# Reading an antibody interface with an anti-sigma 70 protein

The target is an anti-sigma 70 protein from the Straboviridae, the bacteriophage family that includes T4. Its modelled binding site is a largely helical surface, with hydrophobic side chains among charged ones and short stretches of loop.

Target sequence: MLEDIRDIFAVVSILIKFEREDIFQNPNLFIEFLNELGFRSNGRALTRQNFTKMIQSLSEADKTEMIEEFNEGHKAIYAMIEMHTNRG

Starting antibody Fv: VH: QVQLVESGGGVVQPGRSLRLSCAASGFTSDSPMMHWVRQAPGKGLEWVALIFLKFGLEYYADSVKGRFTISRDNSKNTVYLQVNTLRAEDTALYYCARAAKYYKSFRNFTLEYWGQGTLVTVSS VL: QSVLTQPPSVSAAPGQMVTISCSGSSSNIGLYAASWYQHLPGTAPKLLIYDNNKRPSGIPDRFSGSKSGTSVTLGITGLQTGDEADYYCGTFEIDHLRVVFGGGTKLTVL

Predicted complex (target, then binder):
Amino acid sequence: MLEDIRDIFAVVSILIKFEREDIFQNPNLFIEFLNELGFRSNGRALTRQNFTKMIQSLSEADKTEMIEEFNEGHKAIYAMIEMHTNRG
Amino acid sequence: QVQLVESGGGVVQPGRSLRLSCAASGFTSDSPMMHWVRQAPGKGLEWVALIFLKFGLEYYADSVKGRFTISRDNSKNTVYLQVNTLRAEDTALYYCARAAKYYKSFRNFTLEYWGQGTLVTVSS
Amino acid sequence: QSVLTQPPSVSAAPGQMVTISCSGSSSNIGLYAASWYQHLPGTAPKLLIYDNNKRPSGIPDRFSGSKSGTSVTLGITGLQTGDEADYYCGTFEIDHLRVVFGGGTKLTVL
């Protein structure tokens, strides 16, 4: 679980390097991209619902540690967490 | 039945360019990425570039950055490698390879299918 | 040089066994699965082992793989003259979004 989330944050950092922030700024497009990369939740394709549960499982300490690890993507990773932890 | 066929190799002078092609046929499953991998005479395999087929993202080895451009035409199931400003050290057999669907994205790396390669010889 | 380190060559007689090592780092083999490729001269490289220790359909069980820490090992038992080839390990390096291969190991049978 935590390793999968770390890899997802690495993808955000990579998308910043490619100047394709548009991919993670659209939640449905980001889910599609992650599924194309082979990310899964309990063996099933990612959905808005199971991805939100995955992000919501992070403690505040885990969020802080990961945000610090991906320094270049720090602001974008925080915004992505906010996007998927809000209702909607 | 599945097949990758490279073409476009040849003998060229230093500083010239070639466009390599990789045509895919017979695949029934999706793949997120295609790769180019080369092997110089007497050397091992060297990864050159990748492209994400759906999203068009591209990434390059440092040795070819700025000189090579990978692209795709999904309507033809074809990937290209434009090889510019060729040097003697670019002499190699160039393979394309198709990534397998990853189990956990980058955690389950594999290049499942390979073509036979196309030879680029850079000689004066 | 190569990020993944392999011995340049190994040899054994037909019927014997060999192992081929591939040493990486915490940023590649330590985090991500490795693959092994067989490359017979004049042919396309062939996927031999994926996900560290799994065989694609059609690969005989005398080929095996294992992982320990930041290293993976290919084992080949019951050597045949047709196994004479170059063998490469490969993995992904996420920090640079690049594929890395070992330098290759030439297997000589006899």

All structures and outcomes here come from computer prediction, not from an assay. Antibody residues are marked HC (heavy chain) or LC (light chain), and unmarked residues belong to the target. Numbering runs sequentially along each chain instead of following an antibody scheme. Each trial mutates the parent sequence, meaning the best design so far, and only a variant that outranks it is carried forward.

## Contacts with target Phe33, Leu37 and Ile14

Trial 1 makes HC Phe52Leu in CDR-H2, where the phenylalanine rests against Phe33 and Leu37. The expectation is that this mutation leaves binding about unchanged. Leucine keeps both partners, although HC Leu57 loses contact with Arg20 and HC Lys104 loses its salt bridge to Asp4. In this parent, a smaller hydrophobic side chain seems sufficient.

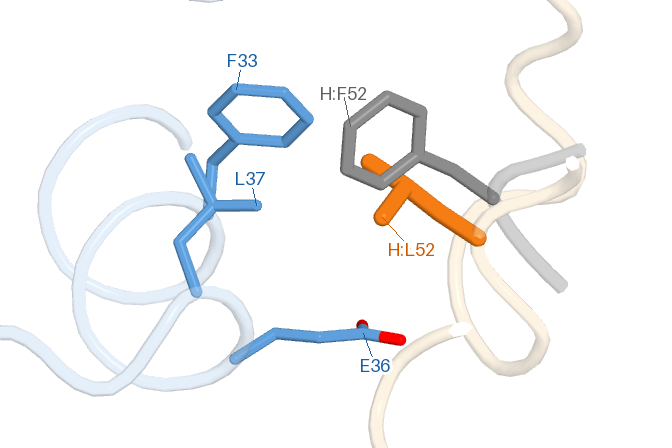
HC Phe52Leu is shown with the old side chain in gray, the new one in orange, and target Phe33, Glu36 and Leu37 in blue. Only one of the repeated predictions is pictured each time, with dashes for its possible hydrogen bonds; a bond that most other predictions lack is treated as absent in the text.

Trial 2 combines HC Tyr102Phe/LC Leu97Phe. The CDR-H3 tyrosine grazes Leu37 and Gly38, while the CDR-L3 leucine lies against Ile14 and Phe18. In the computational screen, the pair is predicted to leave binding much as it is. HC Phe102 keeps the same light contacts, suggesting that the hydroxyl adds little. LC Phe97 retains Ile14 but loses Phe18.

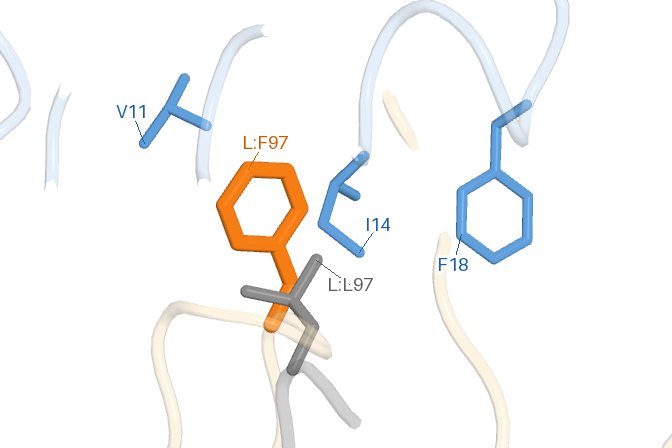
LC Leu97Phe is shown beside target Val11, Ile14 and Phe18.

Trial 3, LC Ile94Val, shortens a CDR-L3 side chain that only brushes Asp7 and Ile14. Predicted affinity for the target is roughly maintained. Valine makes no consistent target contact, so the extra carbon of isoleucine probably contributes little in this parent.

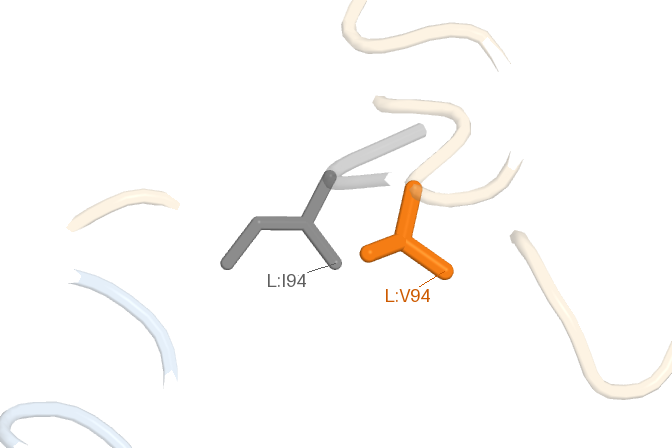
LC Ile94Val is shown with the old binder overlaid on the new pose and no target residue near enough to draw.

## The hydrophobic patch around target Ile23 and Phe33

Trial 4, HC Phe55Tyr, adds a hydroxyl to a CDR-H2 ring nestled among Ile23, Leu29, Glu32 and Phe33. The computed effect on binding is strongly detrimental. The antibody can no longer be placed reliably, so its new contacts are unknown. One plausible reading is that this mostly nonpolar spot has neither room nor a suitable hydrogen-bond partner for the hydroxyl.

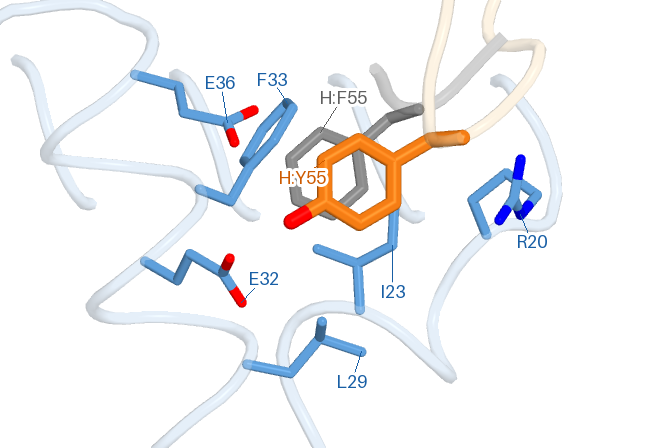
HC Phe55Tyr is shown among target Ile23, Leu29, Glu32 and Phe33.

Trial 5, HC Phe55Gly, removes the same side chain from its place against Ile23, Leu29, Glu32 and Phe33. Against the parent sequence, it is predicted to lose heavily on binding. No dependable arrangement of the complex emerges. Glycine buries very little surface and makes a loop more flexible, and either change could account for the loss.

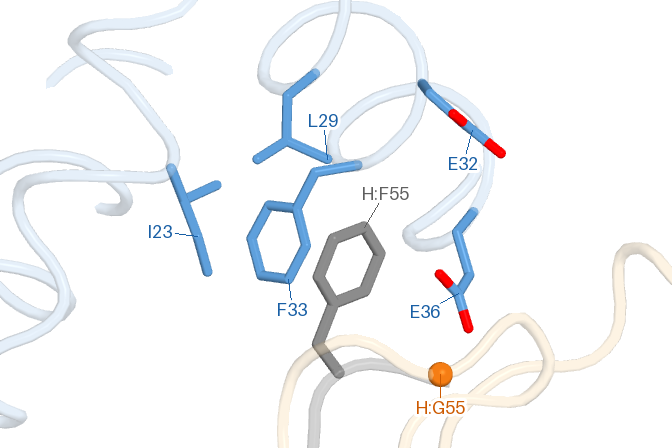
HC Phe55Gly is shown with target Ile23, Leu29, Glu32 and Phe33.

Trial 6 introduces HC Leu57Arg/LC Leu97Asp. The CDR-H2 leucine contacts Arg20, Ile23 and Phe33, and the CDR-L3 leucine contacts Ile14 and Phe18. For this variant, the modelled interface binds far worse. Its geometry is uncertain, but both mutations put charge against hydrophobic surface, where shedding water is costly, and the arginine may also repel Arg20. Neither mutation can be blamed alone.

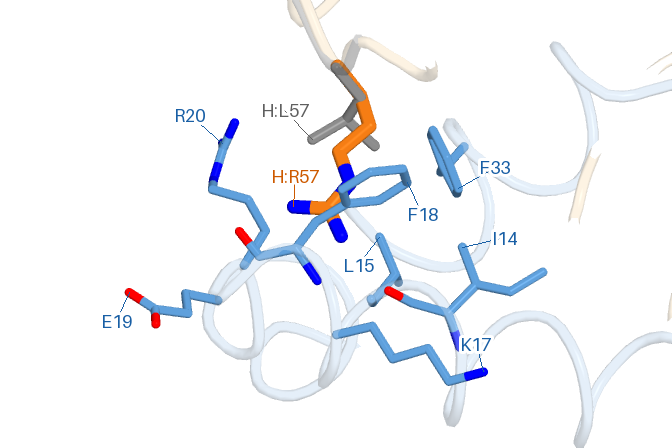
HC Leu57Arg is overlaid on the parent's pose near target Phe18, Arg20 and Phe33.

Trial 7 makes HC Phe55Asp/HC Phe106Ile. The first ring sits against Ile23, Leu29, Glu32 and Phe33, while the second, in CDR-H3, skims Val11, Ile14 and Leu37. The expectation is that the pair greatly weakens binding. No new contacts can be trusted. Aspartate would sacrifice hydrophobic contact and bring negative charge near Glu32, which fits the other HC Phe55 substitutions, though the isoleucine may contribute too.

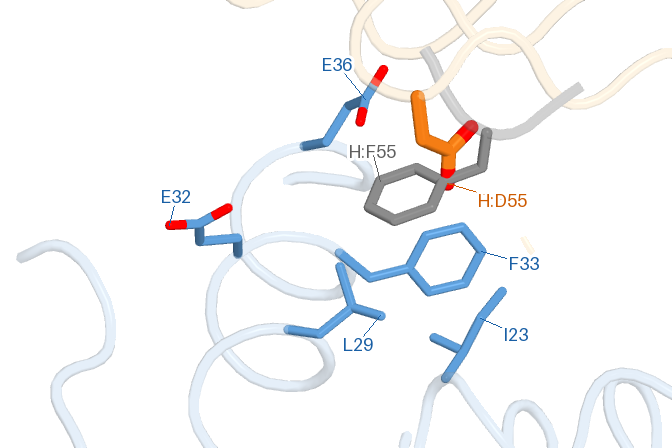
HC Phe55Asp is shown with target Leu29, Glu32, Phe33 and Glu36.

Trial 8 pairs HC Leu57Trp/HC Tyr103Glu. The leucine meets Arg20, Ile23 and Phe33, and the CDR-H3 tyrosine lightly contacts Gly38 and Arg40. In the screen, the pair is predicted to weaken binding, and the antibody's placement is unresolved. Tryptophan may be too bulky despite being hydrophobic, but its effect cannot be separated from that of the glutamate.

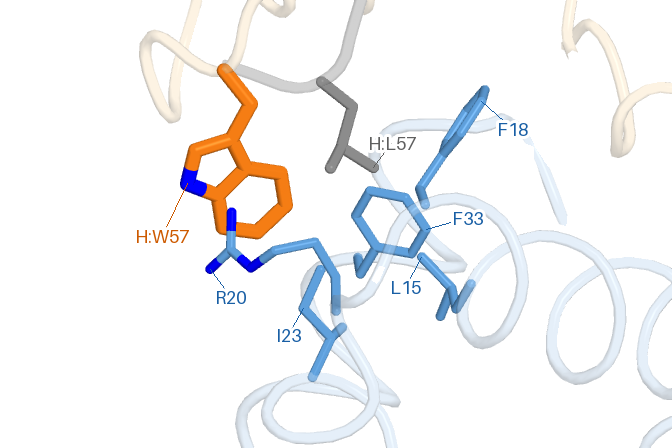
HC Leu57Trp is shown near target Phe18, Arg20, Ile23 and Phe33.

## The target's acidic helix, Phe39 loop and neighboring patch

Trial 9 makes HC Ser105Tyr/HC Arg107Ala in CDR-H3. The serine hydrogen-bonds to the Leu37 backbone and touches Phe39, while the arginine forms salt bridges with Glu3 and Asp7. Predicted affinity stays about level. Tyrosine keeps Phe39 and lies against Asp4, hydrogen-bonding to it, but the bonds to Leu37 disappear. Alanine has no lasting contact, and HC Lys104 loses its bridge to Asp4. Either the tyrosine offsets these losses or the lost interactions are worth little.

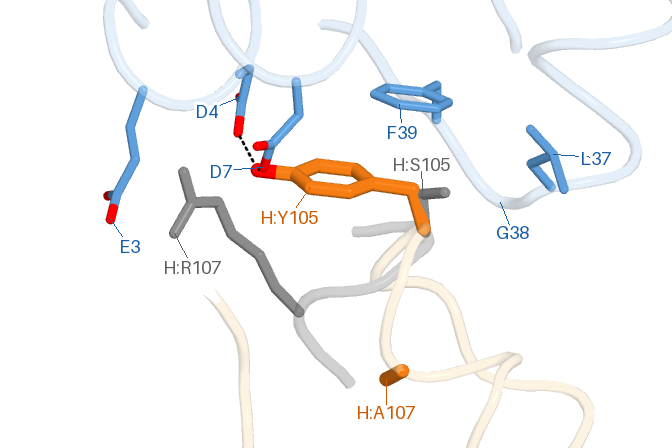
HC Ser105Tyr/HC Arg107Ala is shown with target Glu3, Asp4, Asp7, Leu37 and Phe39.

Trial 10 combines HC Ser105Asp/LC Leu97Ile, changing the serine beside Leu37 and Phe39 and the leucine against Ile14 and Phe18. The computed effect on binding is detrimental, with no reliable structure to inspect. Aspartate may be repelled by nearby Asp4 and Asp7, although the different branching of isoleucine could also matter.

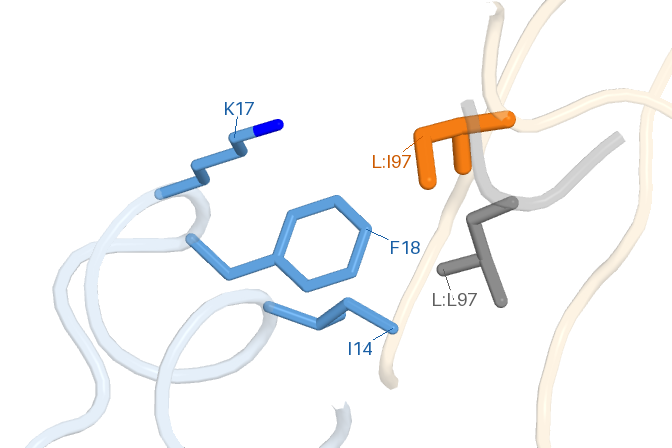
LC Leu97Ile is overlaid on the parent's pose beside target Ile14, Lys17 and Phe18.

Trial 11 introduces HC Phe52Arg/HC Leu57Arg. Both original residues touch Phe33, with the phenylalanine also reaching Leu37 and the leucine reaching Arg20 and Ile23. Against the parent sequence, the pair is predicted to lose on binding by a wide margin. The complex has no well-defined geometry. As in trial 6, a likely cause is charge placed over hydrophobic surface, though each arginine's share is unknown.

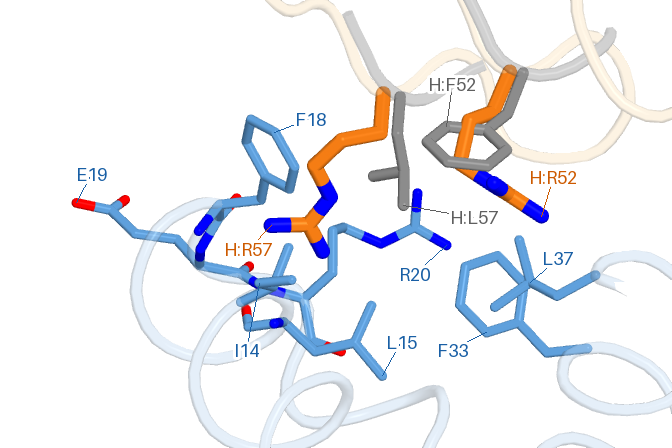
HC Phe52Arg/HC Leu57Arg is overlaid on the parent's pose near target Phe18, Arg20, Phe33 and Leu37.

Trial 12, HC Ser105His, changes only the serine that bonds to the Leu37 backbone and touches Phe39. For this variant, the modelled interface binds about the same. Histidine contacts Asp4 and Phe39 but gives up the hydrogen bonds to Leu37. Together with trial 9, this suggests that the position accepts a larger polar ring, with new contact roughly balancing lost bonds.

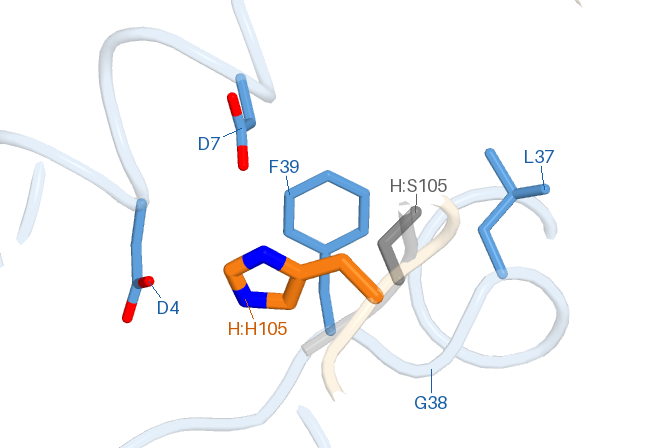
HC Ser105His is shown with target Asp4, Asp7, Leu37 and Phe39.

## The rim of the interface

Trial 13 makes HC Leu53Ala, still on the starting sequence, at a CDR-H2 position with no consistent target contact. The expectation is that it strengthens binding, and the variant becomes the parent sequence. Alanine does not engage the target either, but the antibody shifts. HC Lys54 gains a salt bridge to Glu36, the HC Gly56 backbone hydrogen-bonds to Arg20, and HC Lys104 meets Phe39, while LC Leu97 leaves Ile14. The benefit appears indirect, perhaps because a smaller side chain lets the loop settle differently.

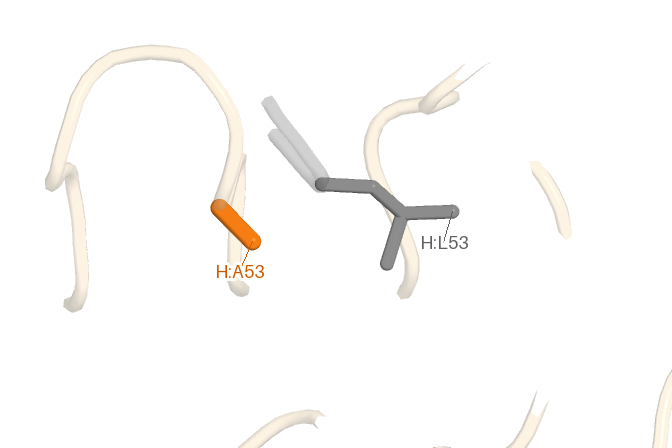
HC Leu53Ala is shown with no target residue close enough to draw.

Trial 14, HC Arg107Ser, replaces an arginine that now lies against Asp7 and forms a salt bridge with it. In the screen, it is predicted to strengthen binding, so it joins the parent sequence. Serine only grazes Leu37 and Gly38, but the pose moves again. Backbone-to-backbone hydrogen bonds form between HC Lys104 and Gly38 and between HC Phe106 and Leu37. HC Phe106 trades Ile14 for Asp7, and HC Lys104 releases Asp4 and Phe39.

Removing the long side chain may let CDR-H3 align with the target's backbone. Alanine here brings no gain in trial 9, but that variant has a different parent and a second mutation, so small size alone may not be enough.

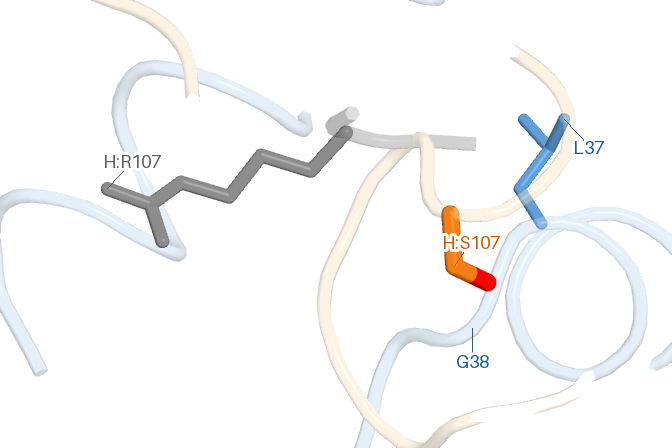
HC Arg107Ser is shown near target Leu37 and Gly38, with the old binder overlaid on the new pose.

Trial 15 combines HC Tyr103Pro/LC Leu31Arg. The tyrosine now rests against Arg40, while the CDR-L1 leucine has no regular target partner. Predicted affinity improves, and both mutations enter the parent sequence. Proline keeps the Arg40 contact. The arginine forms a salt bridge with Asp7 and lies against Arg6, despite their like charges. Elsewhere, HC Lys101 bridges to Glu36 and LC Tyr32 meets Asp7, while LC Asp95 loses a backbone hydrogen bond to Lys17. The new charge pairs, a stiffer CDR-H3, or both may explain the gain.

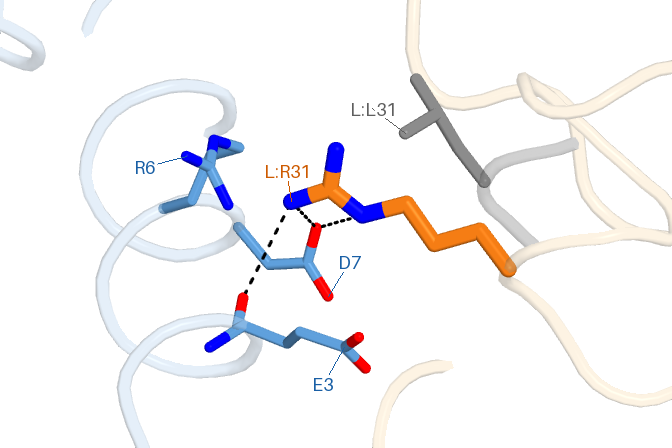
LC Leu31Arg is shown beside target Glu3, Arg6 and Asp7.

## CDR-H2 and the target helix bearing Glu32 and Glu36

Trial 16, HC Lys54Ser, replaces a lysine that lies along Glu32 and forms salt bridges with Glu32 and Glu36. The computed effect on binding is severely detrimental. Serine hydrogen-bonds to Glu36, as does the HC Ala53 backbone, but the lysine's bridges are gone. Although other contacts appear, the HC Lys101 bridge to Glu36 and the HC Gly56 bond to Arg20 also disappear. Neutral hydrogen bonds apparently cannot replace a long, positive side chain between these glutamates.

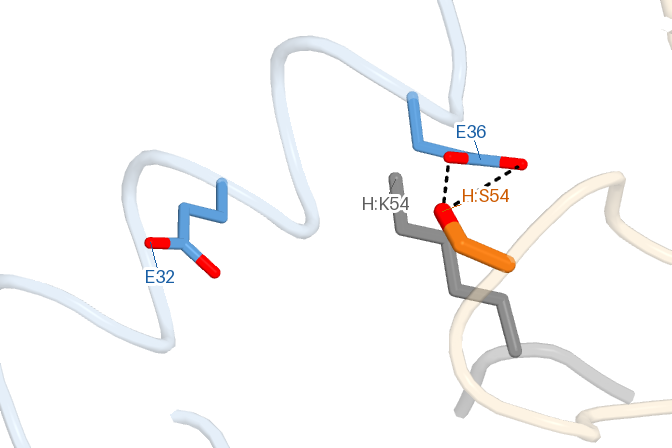
HC Lys54Ser is shown with target Glu32 and Glu36.

Trial 17, HC Leu57Phe, enlarges a side chain that now contacts Arg20 and Phe33. Against the parent sequence, it is predicted to lose on binding. The ring keeps Arg20 but misses Phe33, while HC Phe52 gains Leu37 and LC Arg31 no longer rests on Arg6. Like the tryptophan variant in trial 8, this suggests that leucine's shape matters as well as its hydrophobicity.

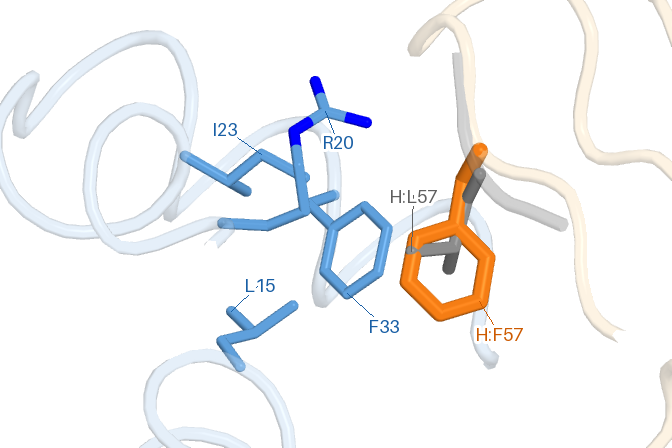
HC Leu57Phe is shown among target Leu15, Arg20, Ile23 and Phe33.

Trial 18 makes HC Phe52Leu in the current parent, where the ring contacts Phe33 and Glu36. For this variant, the modelled interface binds far worse. Leucine retains only Phe33, and the CDR-H3 contacts rearrange. HC Lys101 loses Glu36, HC Pro103 loses Arg40 and HC Lys104 loses Gly38, while HC Ser105, HC Phe106 and HC Phe109 gain contacts with Arg40, Gly38 and Leu37, respectively. The same mutation is neutral in trial 1, so the shifted pose seems to depend on the ring in a way the starting pose does not.

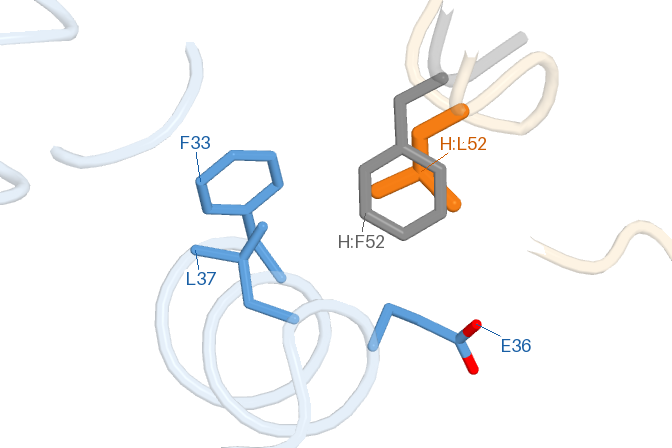
HC Phe52Leu is shown beside target Phe33, Glu36 and Leu37.

## The whole interface

The best design comes from trial 15 and carries HC Leu53Ala/HC Tyr103Pro/HC Arg107Ser/LC Leu31Arg. It is predicted to bind far better than the starting antibody, with moderate confidence in the modelled interface.

Final sequence: VH: QVQLVESGGGVVQPGRSLRLSCAASGFTSDSPMMHWVRQAPGKGLEWVALIFAKFGLEYYADSVKGRFTISRDNSKNTVYLQVNTLRAEDTALYYCARAAKYPKSFSNFTLEYWGQGTLVTVSS VL: QSVLTQPPSVSAAPGQMVTISCSGSSSNIGRYAASWYQHLPGTAPKLLIYDNNKRPSGIPDRFSGSKSGTSVTLGITGLQTGDEADYYCGTFEIDHLRVVFGGGTKLTVL

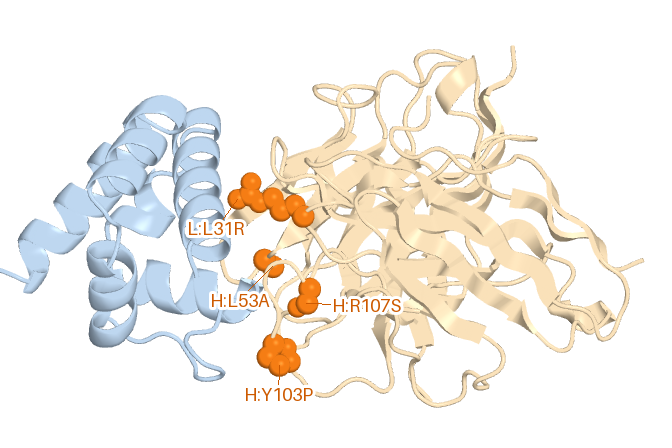
The final complex is shown with the target in pale blue, the antibody in pale orange and the mutated side chains as orange spheres.

The predictions favor a hydrophobic CDR-H2 centered on target Phe33, with phenylalanine at HC 52 and HC 55 and leucine at HC 57. Beside it, they favor a long, positive side chain at HC 54 to pair with Glu32 and Glu36. In the best design, HC Lys101 and LC Arg31 add salt bridges to Glu36 and Asp7, and LC Ile94 and LC Leu97 cover Ile14, though their individual value is less certain.

They also favor alanine at HC 53 and serine at HC 107. These small residues hardly engage the target themselves, but seem to permit a pose in which CDR-H3 hydrogen-bonds to the backbone of Leu37 and Gly38. Once a pose shifts in this way, a previously tolerated mutation needs checking again.

The predictions argue against adding a hydroxyl to HC Phe55 or removing its ring, placing an aromatic residue at HC 57, and trading HC Lys54 for a short, neutral residue. With less certainty, because the evidence comes from paired mutations, they also disfavor an acid at HC 105 and charged side chains over the target's hydrophobic surface.